A binder for this site on a Streptomyces helix-turn-helix domain-containing protein had to cover a surface of alanine, leucine and valine side chains, interrupted by small polar groups and exposed backbone. Burying such a surface pays only if the shapes match and the polar atoms still find partners. Nothing was tested at the bench: all structures and effects on binding were model predictions.

Target sequence: MPAANLEESVCGGYRAGRPAAAGGEALAALLGSTRARVLVHVAADPTATATDLVHRLGVSAATVSQHASVLRRSGLITTRRTGGSVRHAVTSLGHAVLDAHGMDGAR

Starting minibinder, 86 residues: NNEELLEEGELKPTKEQLEVFKKQVIKEAKKVSDEGDEETKELVELIENEEDPEKLEKKMKILIKIVFAKLRERRRARRAARRAAN

Computed backbone of the complex, before any changes:
Amino acid sequence: MPAANLEESVCGGYRAGRPAAAGGEALAALLGSTRARVLVHVAADPTATATDLVHRLGVSAATVSQHASVLRRSGLITTRRTGGSVRHAVTSLGHAVLDAHGMDGAR
Amino acid sequence: NNEELLEEGELKPTKEQLEVFKKQVIKEAKKVSDEGDEETKELVELIENEEDPEKLEKKMKILIKIVFAKLRERRRARRAARRAAN
């Protein structure tokens, strides 16, 4: 029986194998290291709540909120509130930023 | 409840959002370009003067690709210099 934690890791955020948060110097230079990680995680799991991001990123809720606010004002994500939960979605511009970075893949 | 659905209209940046991100992208472009980089300077001027949100977004996507390419070039140059330095 496969380990459930492995499936969660693969499905939750590591599935792409190519989230550019840590290896993406260009993305971090453009957005800031932590903010780039927020964008990458929002893109990897569009169902994640803000609380899920806190746990995955290992930073405070205030930190997630501050970076998400900058991303939202910059047009890279949108934010919706439903029943007390906060969720983010990546815009076409946010996808273009991630796509430009991902095409760079370290070949 | 139209604001809750986050459909195509919510996934496109507004003019105000593009103006905010424009400042960030231009700032980074200037850091990675040198004085002889006329291509980047010309694109930055076009972006600064673009009032159409769709055209602005397209130009910004191009500038982002240029910035990423220049950052790759700088990484490559640093690695080459490290090898040459013994």

The binder met the target through an early loop and its second and fourth helices. Every edit below was made in the binder, and each mutant was compared with the baseline, the best design up to that point.

The first mutant was E10L+L71K. E10, in the loop, only grazed target T78, while L71, on helix 4, rested against target A26. The modelled interface improved, and this became the baseline. L10 now lay against target T91, K71 kept the contact with A26, and binder F21 also reached target L31. Leucine probably suited the threonine's methyl group better than a carboxylate did, and lysine's carbon chain could still cover an alanine, but neither edit was tested alone.

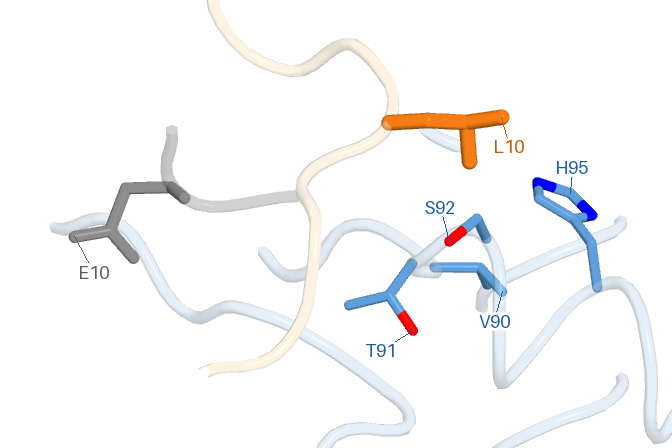
E10L near target V90, T91, S92 and H95, with the old binder laid onto the new pose, the old side chain gray, the new one orange and target residues blue. Only one of the repeated predictions is pictured each time, with dashes for its possible hydrogen bonds; the text follows the consensus of the predictions, so the two can differ.

F68L changed a helix 4 phenylalanine that sat among target A26, L27, L30, A100 and H101. The result was a predicted loss. L68 kept the other neighbors but no longer reached L27, and binder F21 and E28 slipped off target L30 and A29, respectively. Small gains elsewhere did not compensate. Leucine is hydrophobic too, so the likely shortfall was in size and shape.

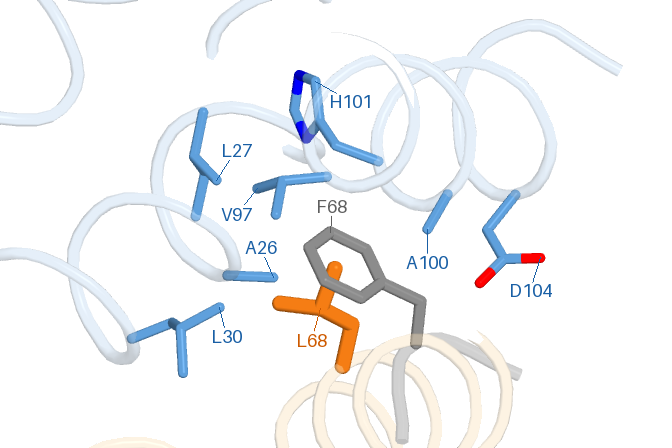
F68L among target A26, L27, L30, V97, A100, H101 and D104.

R72K edited the binder arginine one turn farther along helix 4, which leaned against target D104. The prediction was essentially unchanged, so the baseline kept its arginine. K72 met the same aspartate, suggesting that either long, positive side chain could serve at this stage.

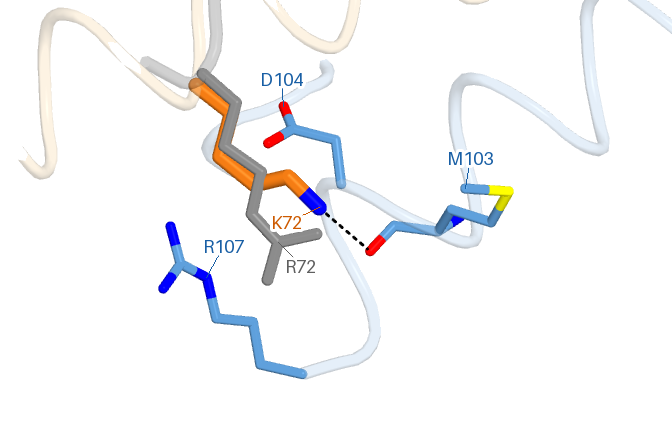
R72K beside target M103, D104 and R107.

In F21Y+Q24N+K71I, the helix 2 residue F21 had been nestled among target L30, L31, S74, L76, L93 and V97. Q24 had hydrogen-bonded to the backbone of target L30, and K71 had touched target A26. This mutant was much less likely to bind, by the model, which could not place it reliably. With no trustworthy contacts, the cause remained open. Tyrosine may have pushed a hydroxyl into a largely nonpolar pocket, or asparagine may have been too short to reach the backbone.

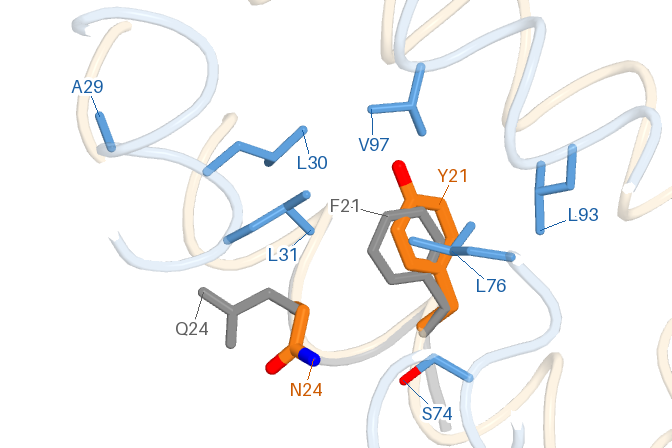
F21Y and Q24N with target A29, L30, L31, S74, L76, L93 and V97.

V20I+Q24T altered adjacent turns of helix 2, where V20 lay against target R73 and S74 and Q24 bonded to the target L30 backbone. The pair was computed to be unfavorable. I20 retained only R73, T24 touched L30 without the hydrogen bond, and binder E28 left target A29. As with asparagine, a shorter side chain at 24 plausibly lacked glutamine's reach, although the bulkier isoleucine may have contributed.

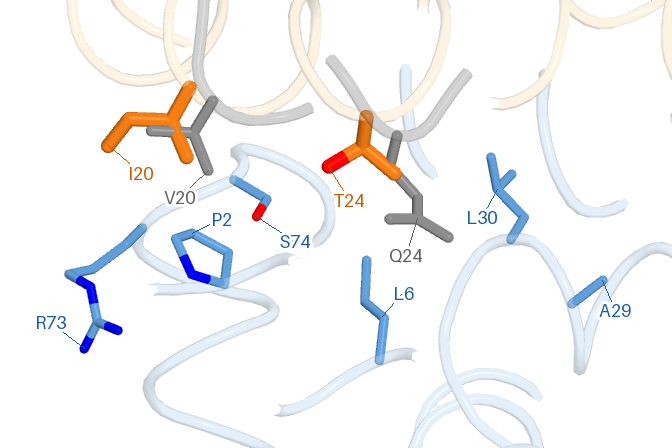
V20I and Q24T with target P2, L6, A29, L30, R73 and S74.

K12Y+K61F+R79Y introduced aromatic rings at three sites. Loop residue K12 had brushed target S92, K61 on helix 4 had lain across target S92, L93 and A96, and R79 had no lasting partner. The predicted loss was large. No dependable binding arrangement emerged, so contacts offered no explanation. One possibility was that a rigid ring at 61 could not fit where a flexible lysine had.

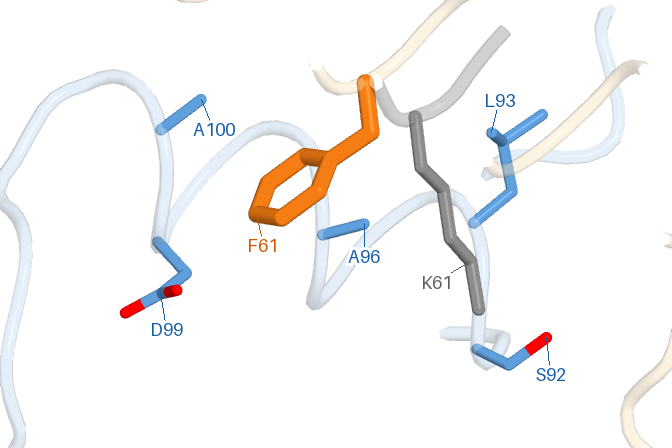
K61F near target S92, L93, A96, D99 and A100.

I64D+R79Y paired the same edit at the unengaged R79 with one at I64, a helix 4 residue touching target V97. This mutant was expected to be a far weaker binder. Again the model found no convincing placement. Aspartate would have put a charge against nonpolar surface, where losing its water is costly. That was the more obvious suspect, but R79Y appeared in both of these mutants and could not be cleared.

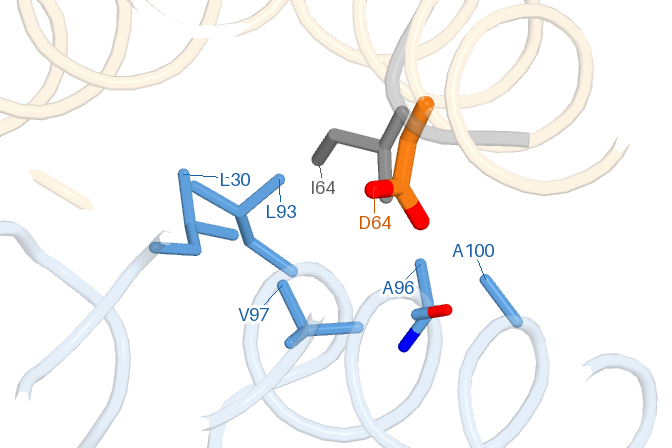
I64D laid onto the earlier design's pose, with target L30, L93, A96, V97 and A100.

E7H+E28D changed E7 on helix 1, which skimmed target R80, and E28 on helix 2, which rested on target A29 and L30. The modelled interface deteriorated sharply. Neither new residue held a steady contact, and the binder shifted: F21 left target L30 and L31, and Q24 lost its backbone hydrogen bond. Aspartate keeps glutamate's charge with a shorter carbon chain, so lost reach at 28 was a plausible cause, though E7H could not be excluded.

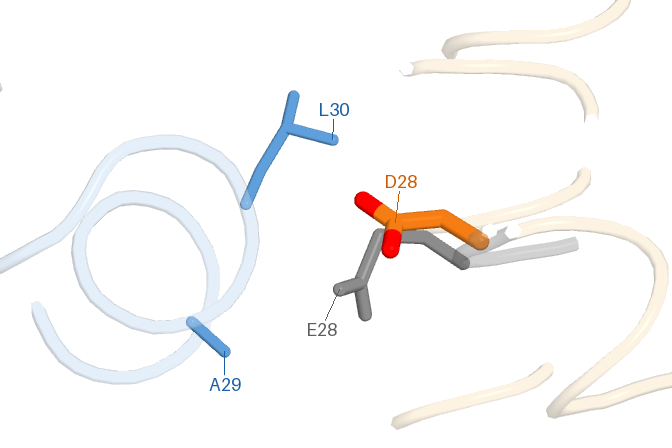
E28D beside target A29 and L30.

L5A+F68M combined an edit at L5, on helix 1 and without a regular target contact, with another at F68, among target A26, L27, L30, A100 and H101. The model judged it less likely to bind. A5 remained unengaged, and M68 reached the same neighbors as phenylalanine. Binder E28 lost target A29, while a few contacts formed elsewhere. The contacts did not explain the result, but together with F68L it suggested that a broad, rigid ring filled this spot better than an aliphatic chain. L5A may also have mattered.

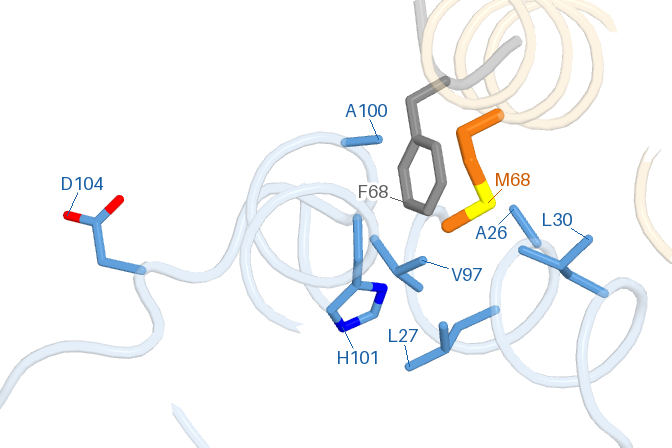
F68M among target A26, L27, L30, V97, A100, H101 and D104.

E28Y replaced the glutamate lying on target A29 and L30. This edit was computed to be unfavorable. Y28 touched the same residues and binder Q24 gained a hydrogen bond to target S74, but binder F21 drew away from target L30 and L31. The ring perhaps disturbed the seating of helix 2. Neither the shorter nor the bulkier replacement at 28 had appeared in a predicted gain.

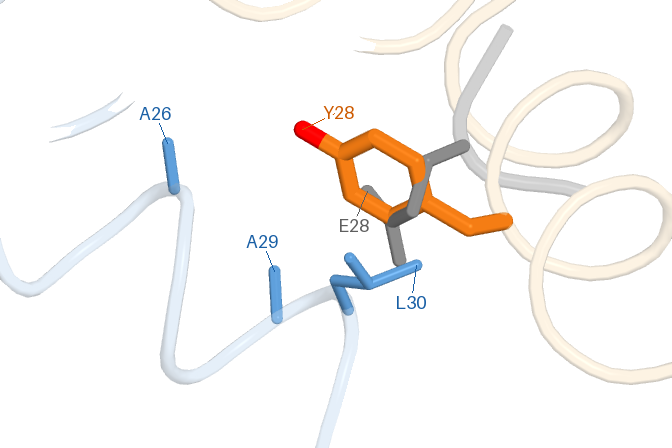
E28Y with target A26, A29 and L30.

L11P edited a loop leucine that touched target T78 and made a backbone-to-backbone hydrogen bond with target S92. The mutant was expected to be a stronger binder and became the baseline. P11 kept both interactions and added target T91. Binder L10 reached target S92, and, far away, binder R78 formed a salt bridge with target E25. Proline has no amide hydrogen but can still accept a bond through its carbonyl, and its ring probably held the loop in a shape suited to binding.

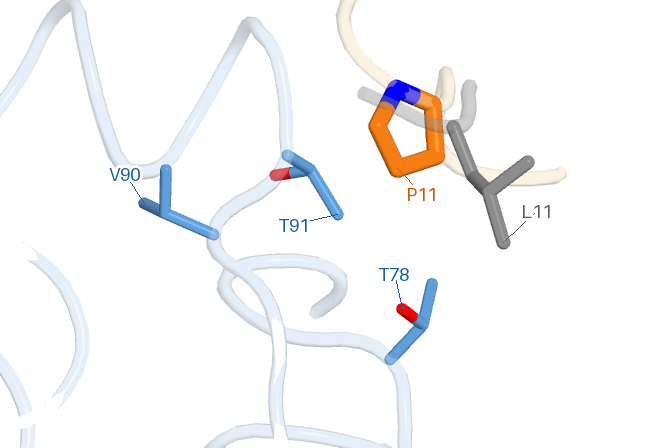
L11P beside target T78, V90 and T91.

F21M+I64R+F68D changed three hydrophobic residues: F21 in the pocket around target L76, L93 and V97, I64 against target V97, and F68 between target L27 and A100. The model predicted a severe loss. It could not settle on a bound structure. Exchanging a ring for methionine while introducing two charges probably dismantled the nonpolar center of the interface, though the blame could not be divided.

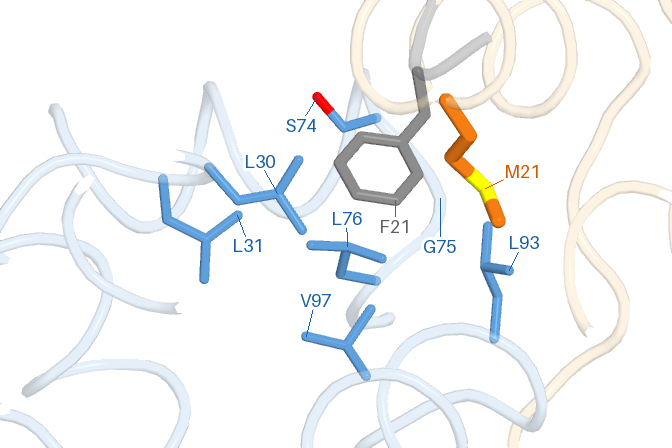
F21M laid onto the earlier design's pose, with target L30, L31, S74, G75, L76, L93 and V97.

E73A+R75I+N86Q lay toward the binder's C terminus. E73 on helix 4 and N86 at the tail had no steady partners, and R75, also on helix 4, made only glancing contact with target E25. The modelled interface improved, and all three edits were carried into the baseline. I75 settled against target A22, E25 and A26, while A73 and Q86 stayed unengaged. Binder R72 gained target A22 and G23, and F68 gained target V97, although F21 let go of target L30 and L31. A compact hydrophobe covering small alanines was the most direct explanation, but I75 was not isolated, and alanine at 73 may have steadied the helix.

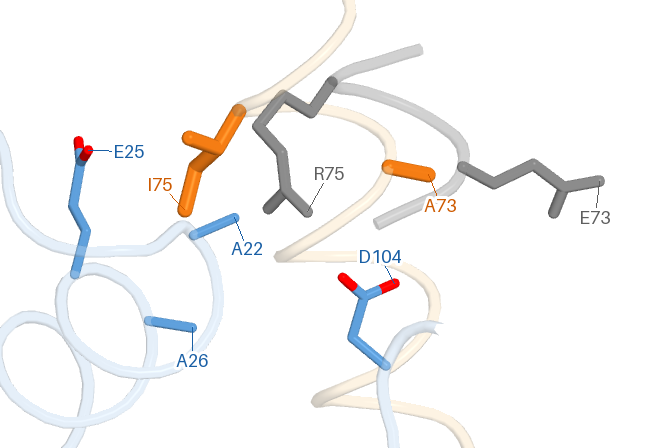
R75I and E73A with target A22, E25, A26 and D104.

L10F+F21L exchanged residue types between two sites. L10 by now touched target V90, T91, S92 and H95, and F21 touched target S74, L76, L93 and V97. The exchange was computed to be strongly unfavorable. F10 missed V90, L21 missed V97, and contacts from binder Q24, R72 and I75 also fell away. Leucine probably underfilled the pocket at 21, while the ring may have fitted poorly at 10. Every mutant that replaced F21 had been a large predicted loss, though always with other edits present.

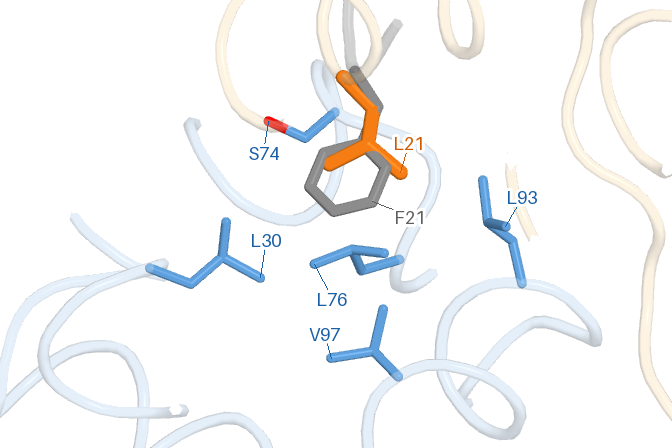
F21L among target L30, S74, L76, L93 and V97.

In Q24T+K65R+I75L, Q24 had bonded to the target L30 backbone, K65 on helix 4 had touched target M103, and I75 had covered target A22, E25 and A26. A weaker binder was predicted. All three replacements made only faint contacts. Binder R72 lost target A22 and a hydrogen bond to the target H101 backbone, and binder R76 also left A22. Threonine again failed to make glutamine's bond, and leucine's different branching may have loosened this end of helix 4.

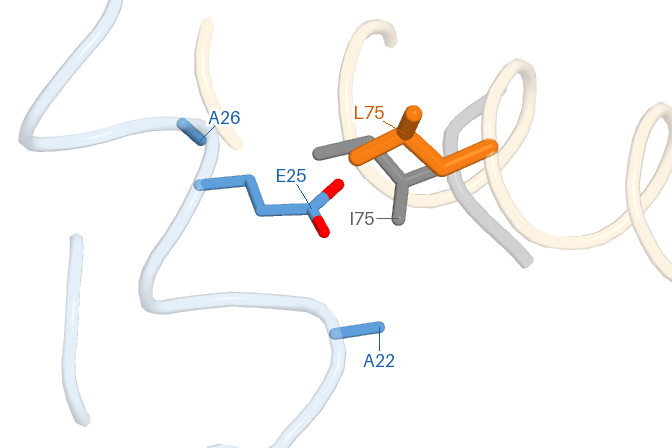
I75L beside target A22, E25 and A26.

E7S+R72N+R76N shortened three charged side chains. E7 had touched target S92. Binder R72 and R76 had both lain against target A22 and formed salt bridges with target D104, and R72 had also touched target G23 and bonded to the backbones of target A100 and H101. The modelled interface deteriorated. S7 only brushed S92, N72 merely grazed target A26, and N76 had no steady partner. Binder I75 lost target A26, and binder R79 lost a bond to the target A20 backbone. Asparagine likely lacked the length and charge that lysine had preserved at 72, though the three edits were not separated.

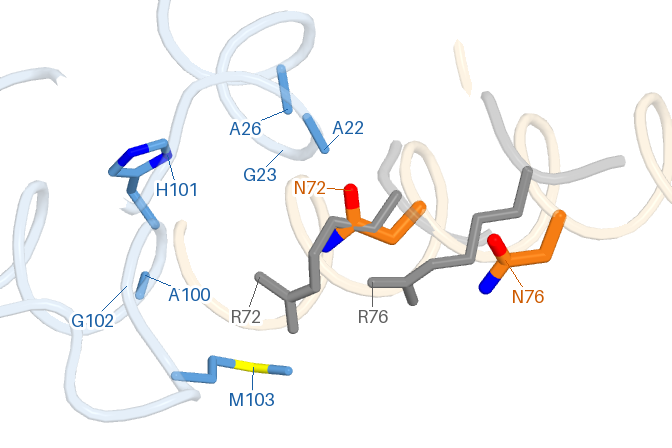
R72N and R76N with target A22, G23, A26, A100, H101, G102 and M103.

The best design overall carried E10L+L11P+L71K+E73A+R75I+N86Q. It was expected to be a far stronger binder than the start, and the model was confident in its interface.

Final sequence: NNEELLEEGLPKPTKEQLEVFKKQVIKEAKKVSDEGDEETKELVELIENEEDPEKLEKKMKILIKIVFAKKRARIRARRAARRAAQ

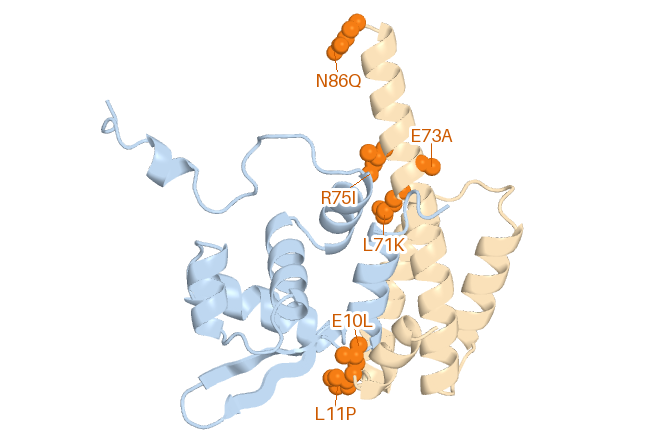
The whole final complex, with the target pale blue, the binder pale orange and side chains that differ from the start shown as orange spheres.

The predictions favored a hydrophobic center built on binder F21, against target L76, L93 and V97, and F68, against target L27, L30 and A100, with I64 beside them on target V97. In the loop, they favored leucine at 10 and proline at 11, covering target T91 and preserving the backbone bond to target S92. On helix 2, they favored glutamine at 24 and glutamate at 28, both long enough to reach target L30. Along helix 4, they favored isoleucine at 75 over target A22 and A26, flanked by long positive side chains: binder R72 and R76 facing target D104, and R78 and R79 facing target E25. They weighed against replacing either central phenylalanine, putting charge into the nonpolar center, shortening the polar side chains that reached the target, and adding rings around the edge. Much of this came from combined edits, and the clearest single-edit evidence was for P11, F68 and E28.